Nanobody substitutions against the RGS domain of chicken RGS4

The site on the RGS domain of Gallus gallus Regulator of G-protein signaling 4 posed the problem of binding a largely polar, acidic surface. The target's E22, E25, E26 and D102 lay in helices, as did the basic R73, while loops carried Y23 and the stretch including E65, N67 and D69. A binder had to replace the water around these groups with suitable partners. All structures and effects on binding described here came from computational prediction, not from experiments.

Target sequence: SLENLIHHDRGLAAFRAFLKSEYSEENIEFWVSCEDYKKTKSPAKLSTKARKIYDEFISVQATKEVNLDSCTREKTSHNMLEPTLSCFDEAQRKIFTLMEKDSYRRFLKSPYLDLVS

Starting nanobody sequence: QVQLVESGGGVVQAGGSLRLSCAASGSDYRIYVMAWYRQAPGNVRRLVAAIKTSGGETNYEDSVRGRFTISRDNAENTVSLQMNSLKPEDTAIYYCNVMAYYTETLGRYISWGQGTQVTVSS

Folding the sequences together gives this model.
């Protein structure tokens, strides 16, 4: 499964390389950044870390904009007013589902799968 | 659907320059990569240059690096390829390519232009 793949170093690296070949590595980078964000122990750091992720991946000016629908993008934007540990959870879940239904299927048929061994 | 209109091809002498342009139109999609590919007679279609719409990161085939420049205009729906120091081996049909996703379903969508001939004579 995609979940098993991206929880192992070799699996994640192979999948990231595949997504790079399809110009969509932002999706997995966003997912990984959200996982790291949720490990934040200091409440004082939440706002700064959330803003960095938002600006890099979600903002209309983002340098690594991910494929999100406008509704989810707007909800995530509202969460930035007072960020919590869960502020990216919906966006992260939707990006995971997108990769699972689309990119992951192609990855399994690609030579990049050989890198996981 | 994304519709692509290419222009700027033609015949030029070695050492000359050409600028290809491609305009994308349509609704219900969001483009994330614009690119140029080329196909010489008897060969497969190969990437020449690509540009990401977010952040503007570019990628070039080694043989054109330093001679060709891909860029987007301010409208974000037109991509250009400035081709300098042209060589006979650059002769090919050049195709505009976009990678996009549908705004409703977020599914991936790839579209191709009809191609424009570039001929470099010695």
């Amino acid at each position: 499964s995609l979940e098993n793949l991206i929880h192992h170093d070799r699996g994640l690296a192979a999948f990231r390389a595949f997504l790079k070949s399809e110009y969509s590595e932002e999706n997995i980078e966003f997912w990984v950044s959200c996982e790291d964000y949720k490990k934040t122990k200091s409440p004082a750091k939440l706002s700064t870390k959330a803003r960095k992720i938002y600006d890099e991946f979600i903002s209309v000016q983002a340098t690594k904009e991910v494929n999100l629908d406008s509704c989810t993008r707007e909800k995530t934007s509202h969460n930035m007013l007072e960020p919590t540990l869960s502020c990216f959870d919906e966006a992260q879940r939707k990006i995971f589902t997108l990769m699972e239904k689309d990119s992951y299927r192609r990855f399994l048929k690609s030579p990049y799968l050989d890198l996981v061994s | 659907q994304v519709q692509l209109v290419e222009s700027g091809g033609g015949v030029v002498q070695a050492g000359g320059s050409l600028r290809l342009s491609c305009a994308a139109s349509g609704s219900d999609y969001r483009i994330y990569v614009m690119a140029w590919y080329r196909q010489a007679p008897g060969n497969v279609r190969r990437l020449v240059a690509a540009i990401k719409t977010s952040g503007g990161e570019t990628n070039y085939e080694d043989s054109v690096r330093g001679r060709f420049t891909i860029s987007r205009d301010n409208a974000e729906n037109t991509v250009s390829l400035q081709m300098n120091s042209l060589k006979p081996e650059d002769t090919a049909i050049y195709y505009c390519n976009v990678m996009a996703y549908y705004t409703e379903t977020l599914g991936r969508y790839i579209s191709w232009g009809q191609g424009t001939q570039v001929t470099v004579s010695s």

Residues were numbered sequentially along each chain, without an antibody numbering scheme. In the starting model, the binder's R30 formed a salt bridge with target E65, K52 with target E25 and E26, and R108 with target E22. Binder Y32, V33, A50 and M99 surrounded target Y23. Each variant was built on the running best and compared with it.

The first variant combined S to N at position 54 with R to K at position 108 and was predicted to be strongly deleterious. In CDR2, S54 had hydrogen-bonded to target E65 and the backbone of target A62, while R108 in CDR3 had paired with target E22. No reliable pose emerged, so neither substitution could be singled out.

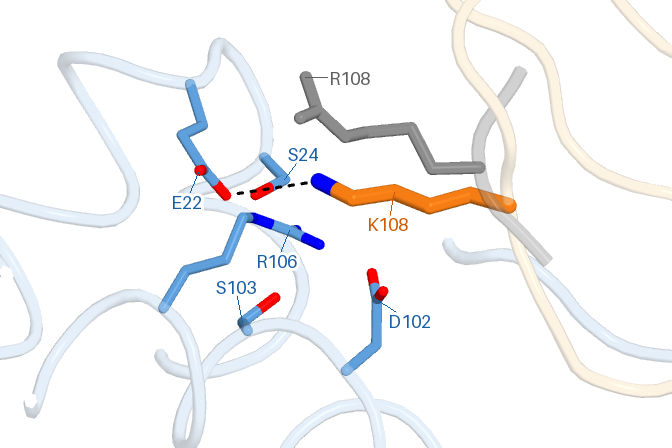
R to K at position 108 near target E22, S24, D102 and R106, with the old side chain gray, the new one orange and target residues blue. Only one of the repeated predictions is pictured each time, with dashes for its possible hydrogen bonds; the text follows the consensus of the predictions, so the two can differ.

L to F at position 106, in CDR3, was predicted to be neutral. Leucine had rested against target N67, L68 and D69, whereas phenylalanine lay against target T97, L98 and K101. The ring apparently traded one patch for another of similar value, and the starting design remained the running best.

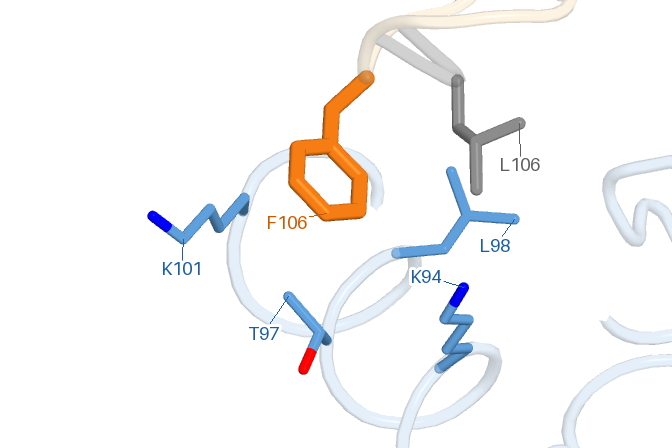
L to F at position 106 near target T97, L98 and K101, with the old binder laid onto the new pose.

Pairing V to P at position 33 with L to I at position 106 gave a strongly deleterious prediction. V33 in CDR1 had contacted target Y23, and L106 the target loop around L68. Proline removes a backbone NH and isoleucine branches close to the backbone, so either might have distorted its loop, but there was no dependable pose to examine.

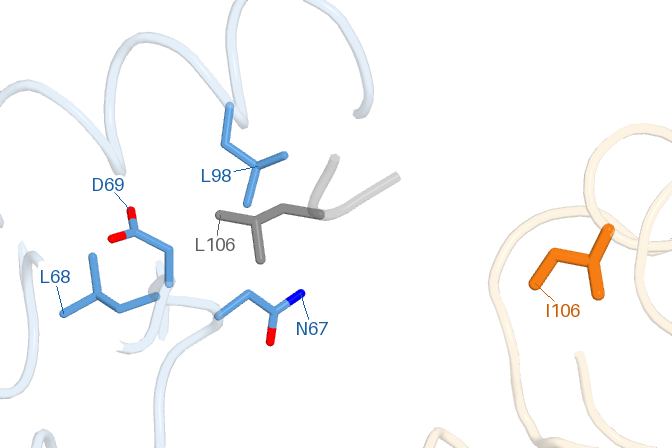
L to I at position 106 near target N67, L68, D69 and L98, with the variant laid onto the earlier design's pose.

A to I at position 50 together with L to G at position 106 was predicted to be beneficial. I50 in CDR2 kept the contact with target Y23, offering the ring more nonpolar surface, while G106 only grazed the target. Binder Y101 gained a hydrogen bond to target E65, and the backbone of binder T103 gained hydrogen bonds to target S70. Glycine may have let CDR3 settle, though the substitutions were not separated. Both entered the running best.

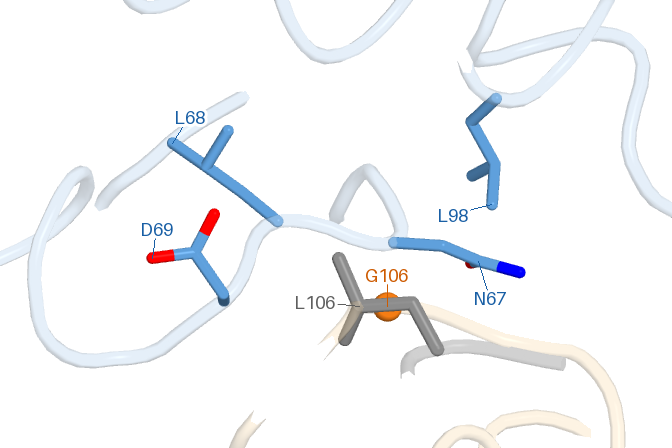
L to G at position 106 near target N67, L68, D69 and L98.

A variant with R to K at position 30 and G to L at position 106 was predicted to be deleterious. K30 in CDR1 preserved the salt bridge to target E65, and L106 contacted target L68 and L98. However, binder Y101 lost its hydrogen bonds to target E65 and R73, and binder S54 lost its packing against target T63. This fitted the idea that leucine displaced CDR3, although the lysine could also have contributed.

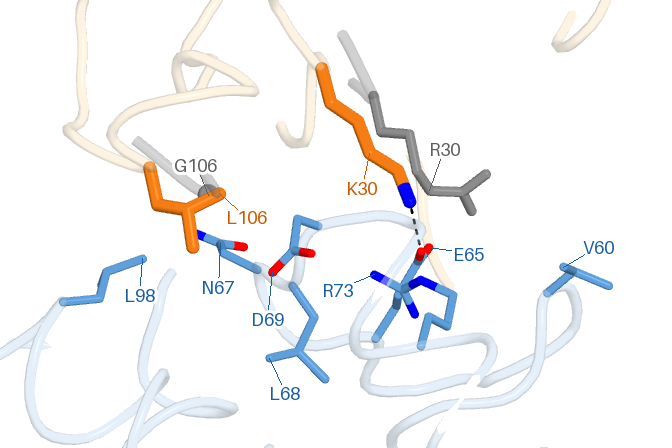
R to K at position 30 and G to L at position 106 near target E65, N67, L68, R73 and L98.

For M to V at position 99 with Y to Q at position 101, both in CDR3, the prediction was strongly deleterious. M99 had lain against target Y23, and Y101 had hydrogen-bonded to target E65 and R73 while covering N67. Both replacements were shorter and may have fallen short of those partners; the complex could not be modelled with confidence.

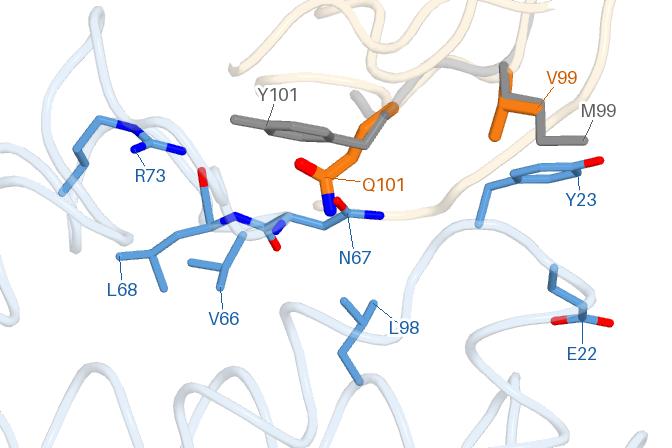
M to V at position 99 and Y to Q at position 101 near target Y23, N67 and R73, laid onto the earlier design's pose.

Y to V at position 101 plus G to V at position 106 was predicted to be strongly deleterious. Valine could not reproduce the tyrosine's hydrogen bonds to target E65 and R73, and at position 106 it restricted a flexible backbone beside target N67. Either could have accounted for the lack of a credible pose.

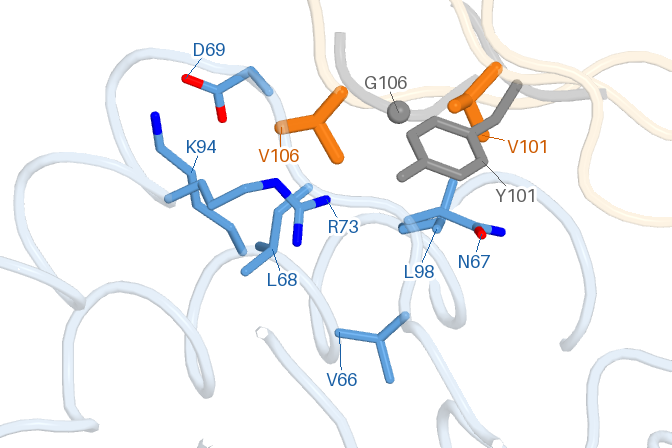
Y to V at position 101 and G to V at position 106 near target N67, D69, R73 and L98.

On its own, Y to L at position 32 was predicted to be beneficial. This CDR1 tyrosine had only brushed target E22, Y23 and N67, whereas leucine packed against target E65. Binder Y101 now leaned on E65 too, the G106 backbone hydrogen-bonded to target N67, and binder N59 to target Y23, although binder V33 and M99 loosened from Y23. Leucine seemingly fitted the target's E65 loop better than the ring had, and it joined the running best.

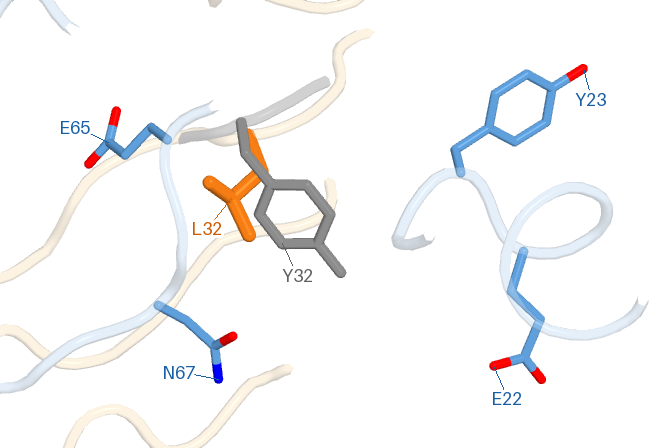
Y to L at position 32 near target E22, Y23, E65 and N67.

L to A at position 32 came next and was predicted to be strongly deleterious. Alanine made no lasting contact with the target. Binder Y101 also stopped packing against target E65, and hydrogen bonds from binder R30 to the target V60 backbone and from binder N59 to target Y23 disappeared. The position evidently needed enough side chain to reach E65.

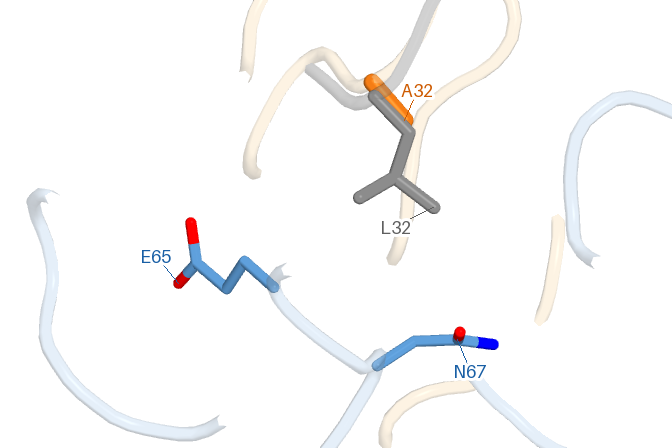
L to A at position 32 near target E65 and N67.

The combination of E to Y at position 57 and M to H at position 99 was predicted to be beneficial. E57 in CDR2 had sat near target E25, and tyrosine removed that repulsion without making a steady contact itself. H99, like methionine, only skimmed target E22 and Y23. Binder R108 exchanged its salt bridge to target E22 for a hydrogen bond to the Y23 backbone, and binder S54 gained one to the target T63 backbone. Charge relief was a plausible but unisolated cause, and both substitutions were carried forward.

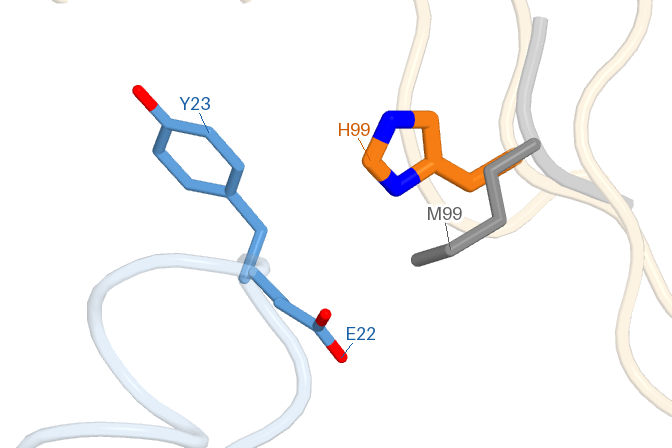
M to H at position 99 near target E22 and Y23.

Y to G at position 101, made alone, was predicted to be strongly deleterious. It removed the ring that lay on target E65 and N67 and the hydroxyl that linked E65 and R73, and no trustworthy pose remained. This suggested that the tyrosine anchored CDR3, consistent with the earlier variants that replaced it.

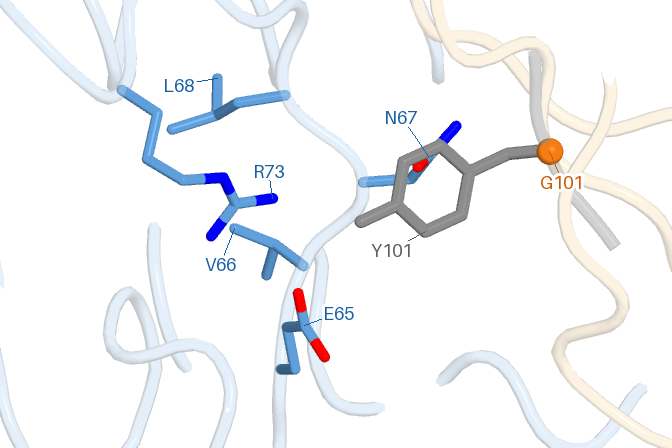
Y to G at position 101 near target E65, N67 and R73.

With V to Y at position 33 and Y to Q at position 101, the predicted effect was strongly deleterious and the pose uncertain. V33 had been in marginal contact with target Y23. Glutamine can form hydrogen bonds but lacks the reach and flat face that Y101 offered target E65, N67 and R73. That loss might have sufficed, leaving the effect of Y33 unknown.

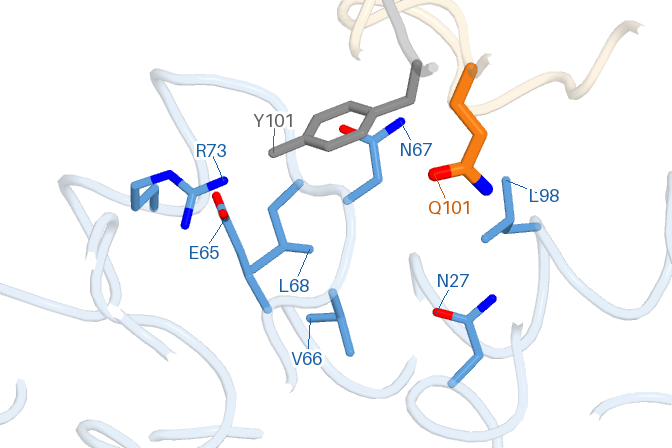
Y to Q at position 101 near target E65, N67 and R73.

Introducing G to F at both positions 106 and 107 was predicted to be strongly deleterious. The G106 backbone had hydrogen-bonded to target N67, and G107 had just reached target L98. No convincing pose was found. Phenylalanine at position 106 had been tolerated in place of the starting leucine, so the trouble may have come from position 107, the adjacent rings, or the loss of glycine's backbone freedom.

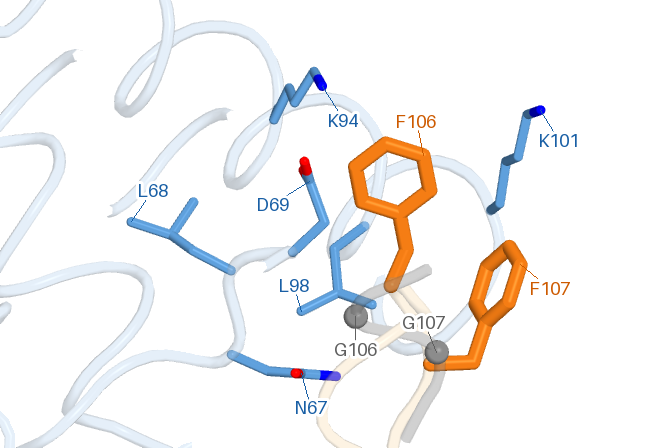
G to F at positions 106 and 107 near target N67, D69, L98 and K101.

R to Y at position 30 alongside R to L at position 108 drew a strongly deleterious prediction, with no settled pose. R30 had bound target E65 and the V60 backbone, and R108 the target Y23 backbone. Removing two positive charges probably suited this acidic surface poorly, though their shares could not be separated.

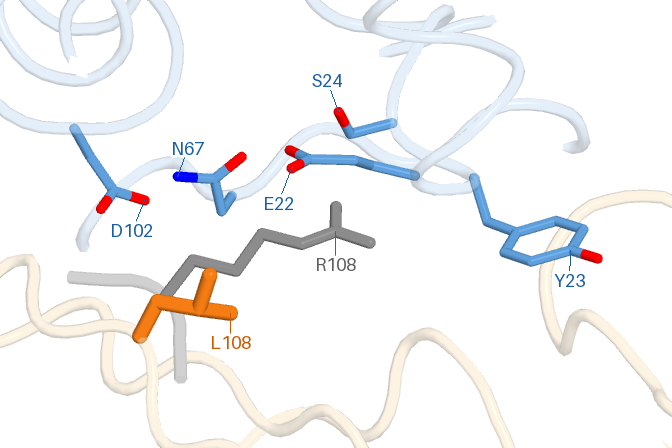
R to L at position 108 near target E22, Y23, S24 and N67, laid onto the earlier design's pose.

L to K at position 32 with V to W at position 33 was predicted to be deleterious. K32 formed a salt bridge with target E26 and hydrogen bonds to target N67 and the E65 backbone, while W33 packed against target Y23. Meanwhile, binder G106 lost its bond to target N67, and binder R108 left the target Y23 backbone to pair with D102, close to the target's positive R106. The CDR1 gains apparently did not repay the disturbance to CDR3.

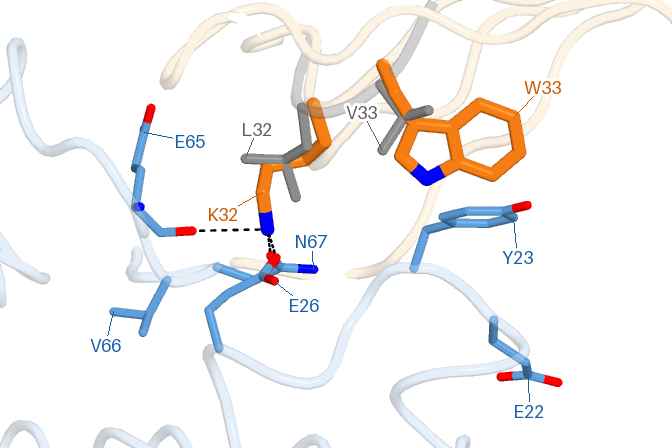
L to K at position 32 and V to W at position 33 near target Y23, E26, E65 and N67.

The single substitution R to D at position 108 was predicted to be strongly deleterious. Arginine had hydrogen-bonded to the target Y23 backbone and rested against S24 and N67. Aspartate kept none of this and put a negative charge near target D102, so lost contacts and repulsion probably acted together.

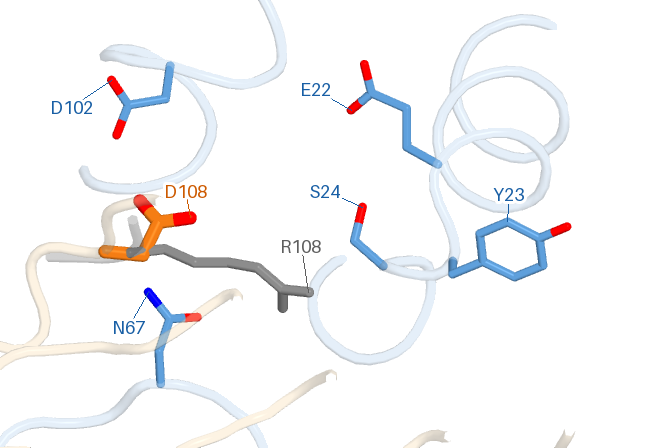
R to D at position 108 near target Y23, S24, N67 and D102.

A neutral outcome was predicted for I to L at position 50. Both isomers packed against target Y23, suggesting that the ring accepted either branching pattern at this size. The running best kept isoleucine.

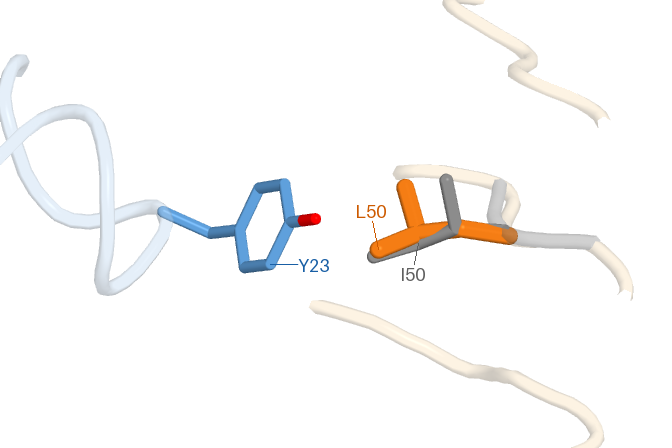
I to L at position 50 near target Y23.

I to M at position 50 combined with T to R at position 105 was predicted to be strongly deleterious. I50 had supported target Y23, while T105 in CDR3 had made only glancing contact with target D69 and L98. Without a reliable pose, the contacts did not explain the result.

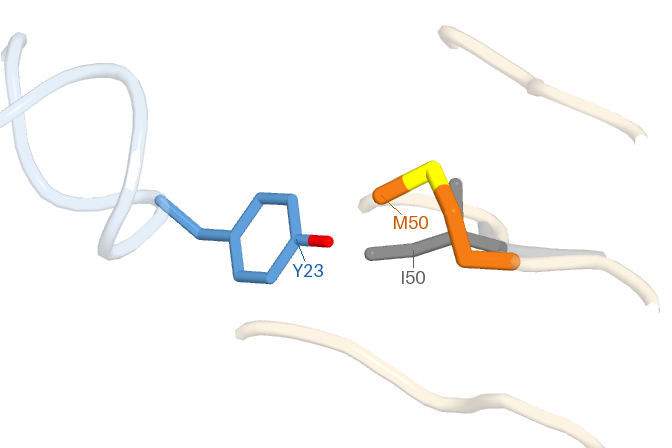
I to M at position 50 near target Y23.

R to Y at position 30 with K to Q at position 52 was predicted to be strongly deleterious. R30 had paired with target E65, and K52 had bridged target E25 and E26 while lying against Y23. Uncharged replacements could form none of these salt bridges, a likely reason why no confident placement resulted.

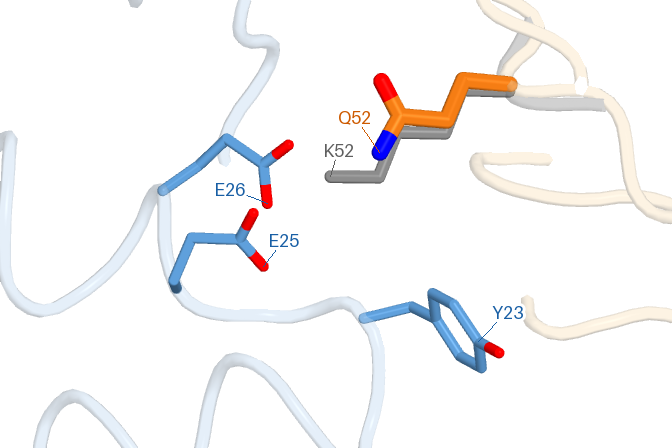
K to Q at position 52 near target Y23, E25 and E26, laid onto the earlier design's pose.

The overall best design carried Y to L at position 32, A to I at position 50, E to Y at position 57, M to H at position 99 and L to G at position 106. It was predicted to be far better than the start, with a confidently modelled interface.

Final nanobody sequence: QVQLVESGGGVVQAGGSLRLSCAASGSDYRILVMAWYRQAPGNVRRLVAIIKTSGGYTNYEDSVRGRFTISRDNAENTVSLQMNSLKPEDTAIYYCNVHAYYTETGGRYISWGQGTQVTVSS

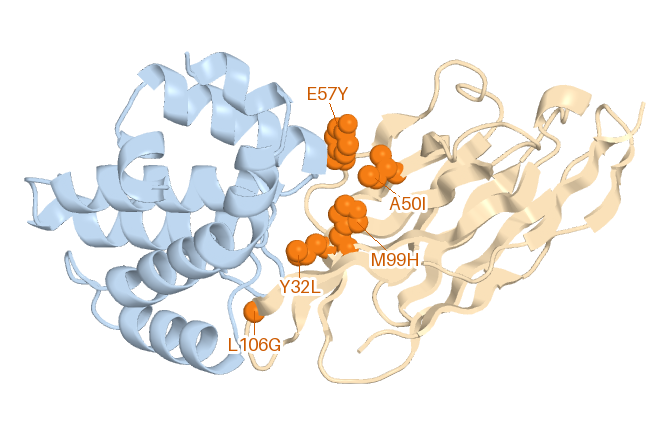
The final complex, with the target pale blue, the binder pale orange and side chains that differ from the start as orange spheres.

The predictions favored a binder that gripped the target's E65 loop with tyrosine at position 101 and a medium-sized nonpolar side chain, leucine, at position 32. They also favored arginine at position 108, beside the target Y23 backbone. Single substitutions supported these three choices. Isoleucine or leucine served equally at position 50 against target Y23. Less direct evidence favored positive charges at binder positions 30 and 52, facing target E65, E25 and E26, a small hydrogen-bonding serine at position 54 by target T63, and glycine at position 106, with CDR3 backbone bonds to target N67 and S70. The predictions argued against shrinking binder residues 32 or 101, placing acids near target D102 or probably E25, and adding bulk that might unseat CDR3, even where it made new contacts.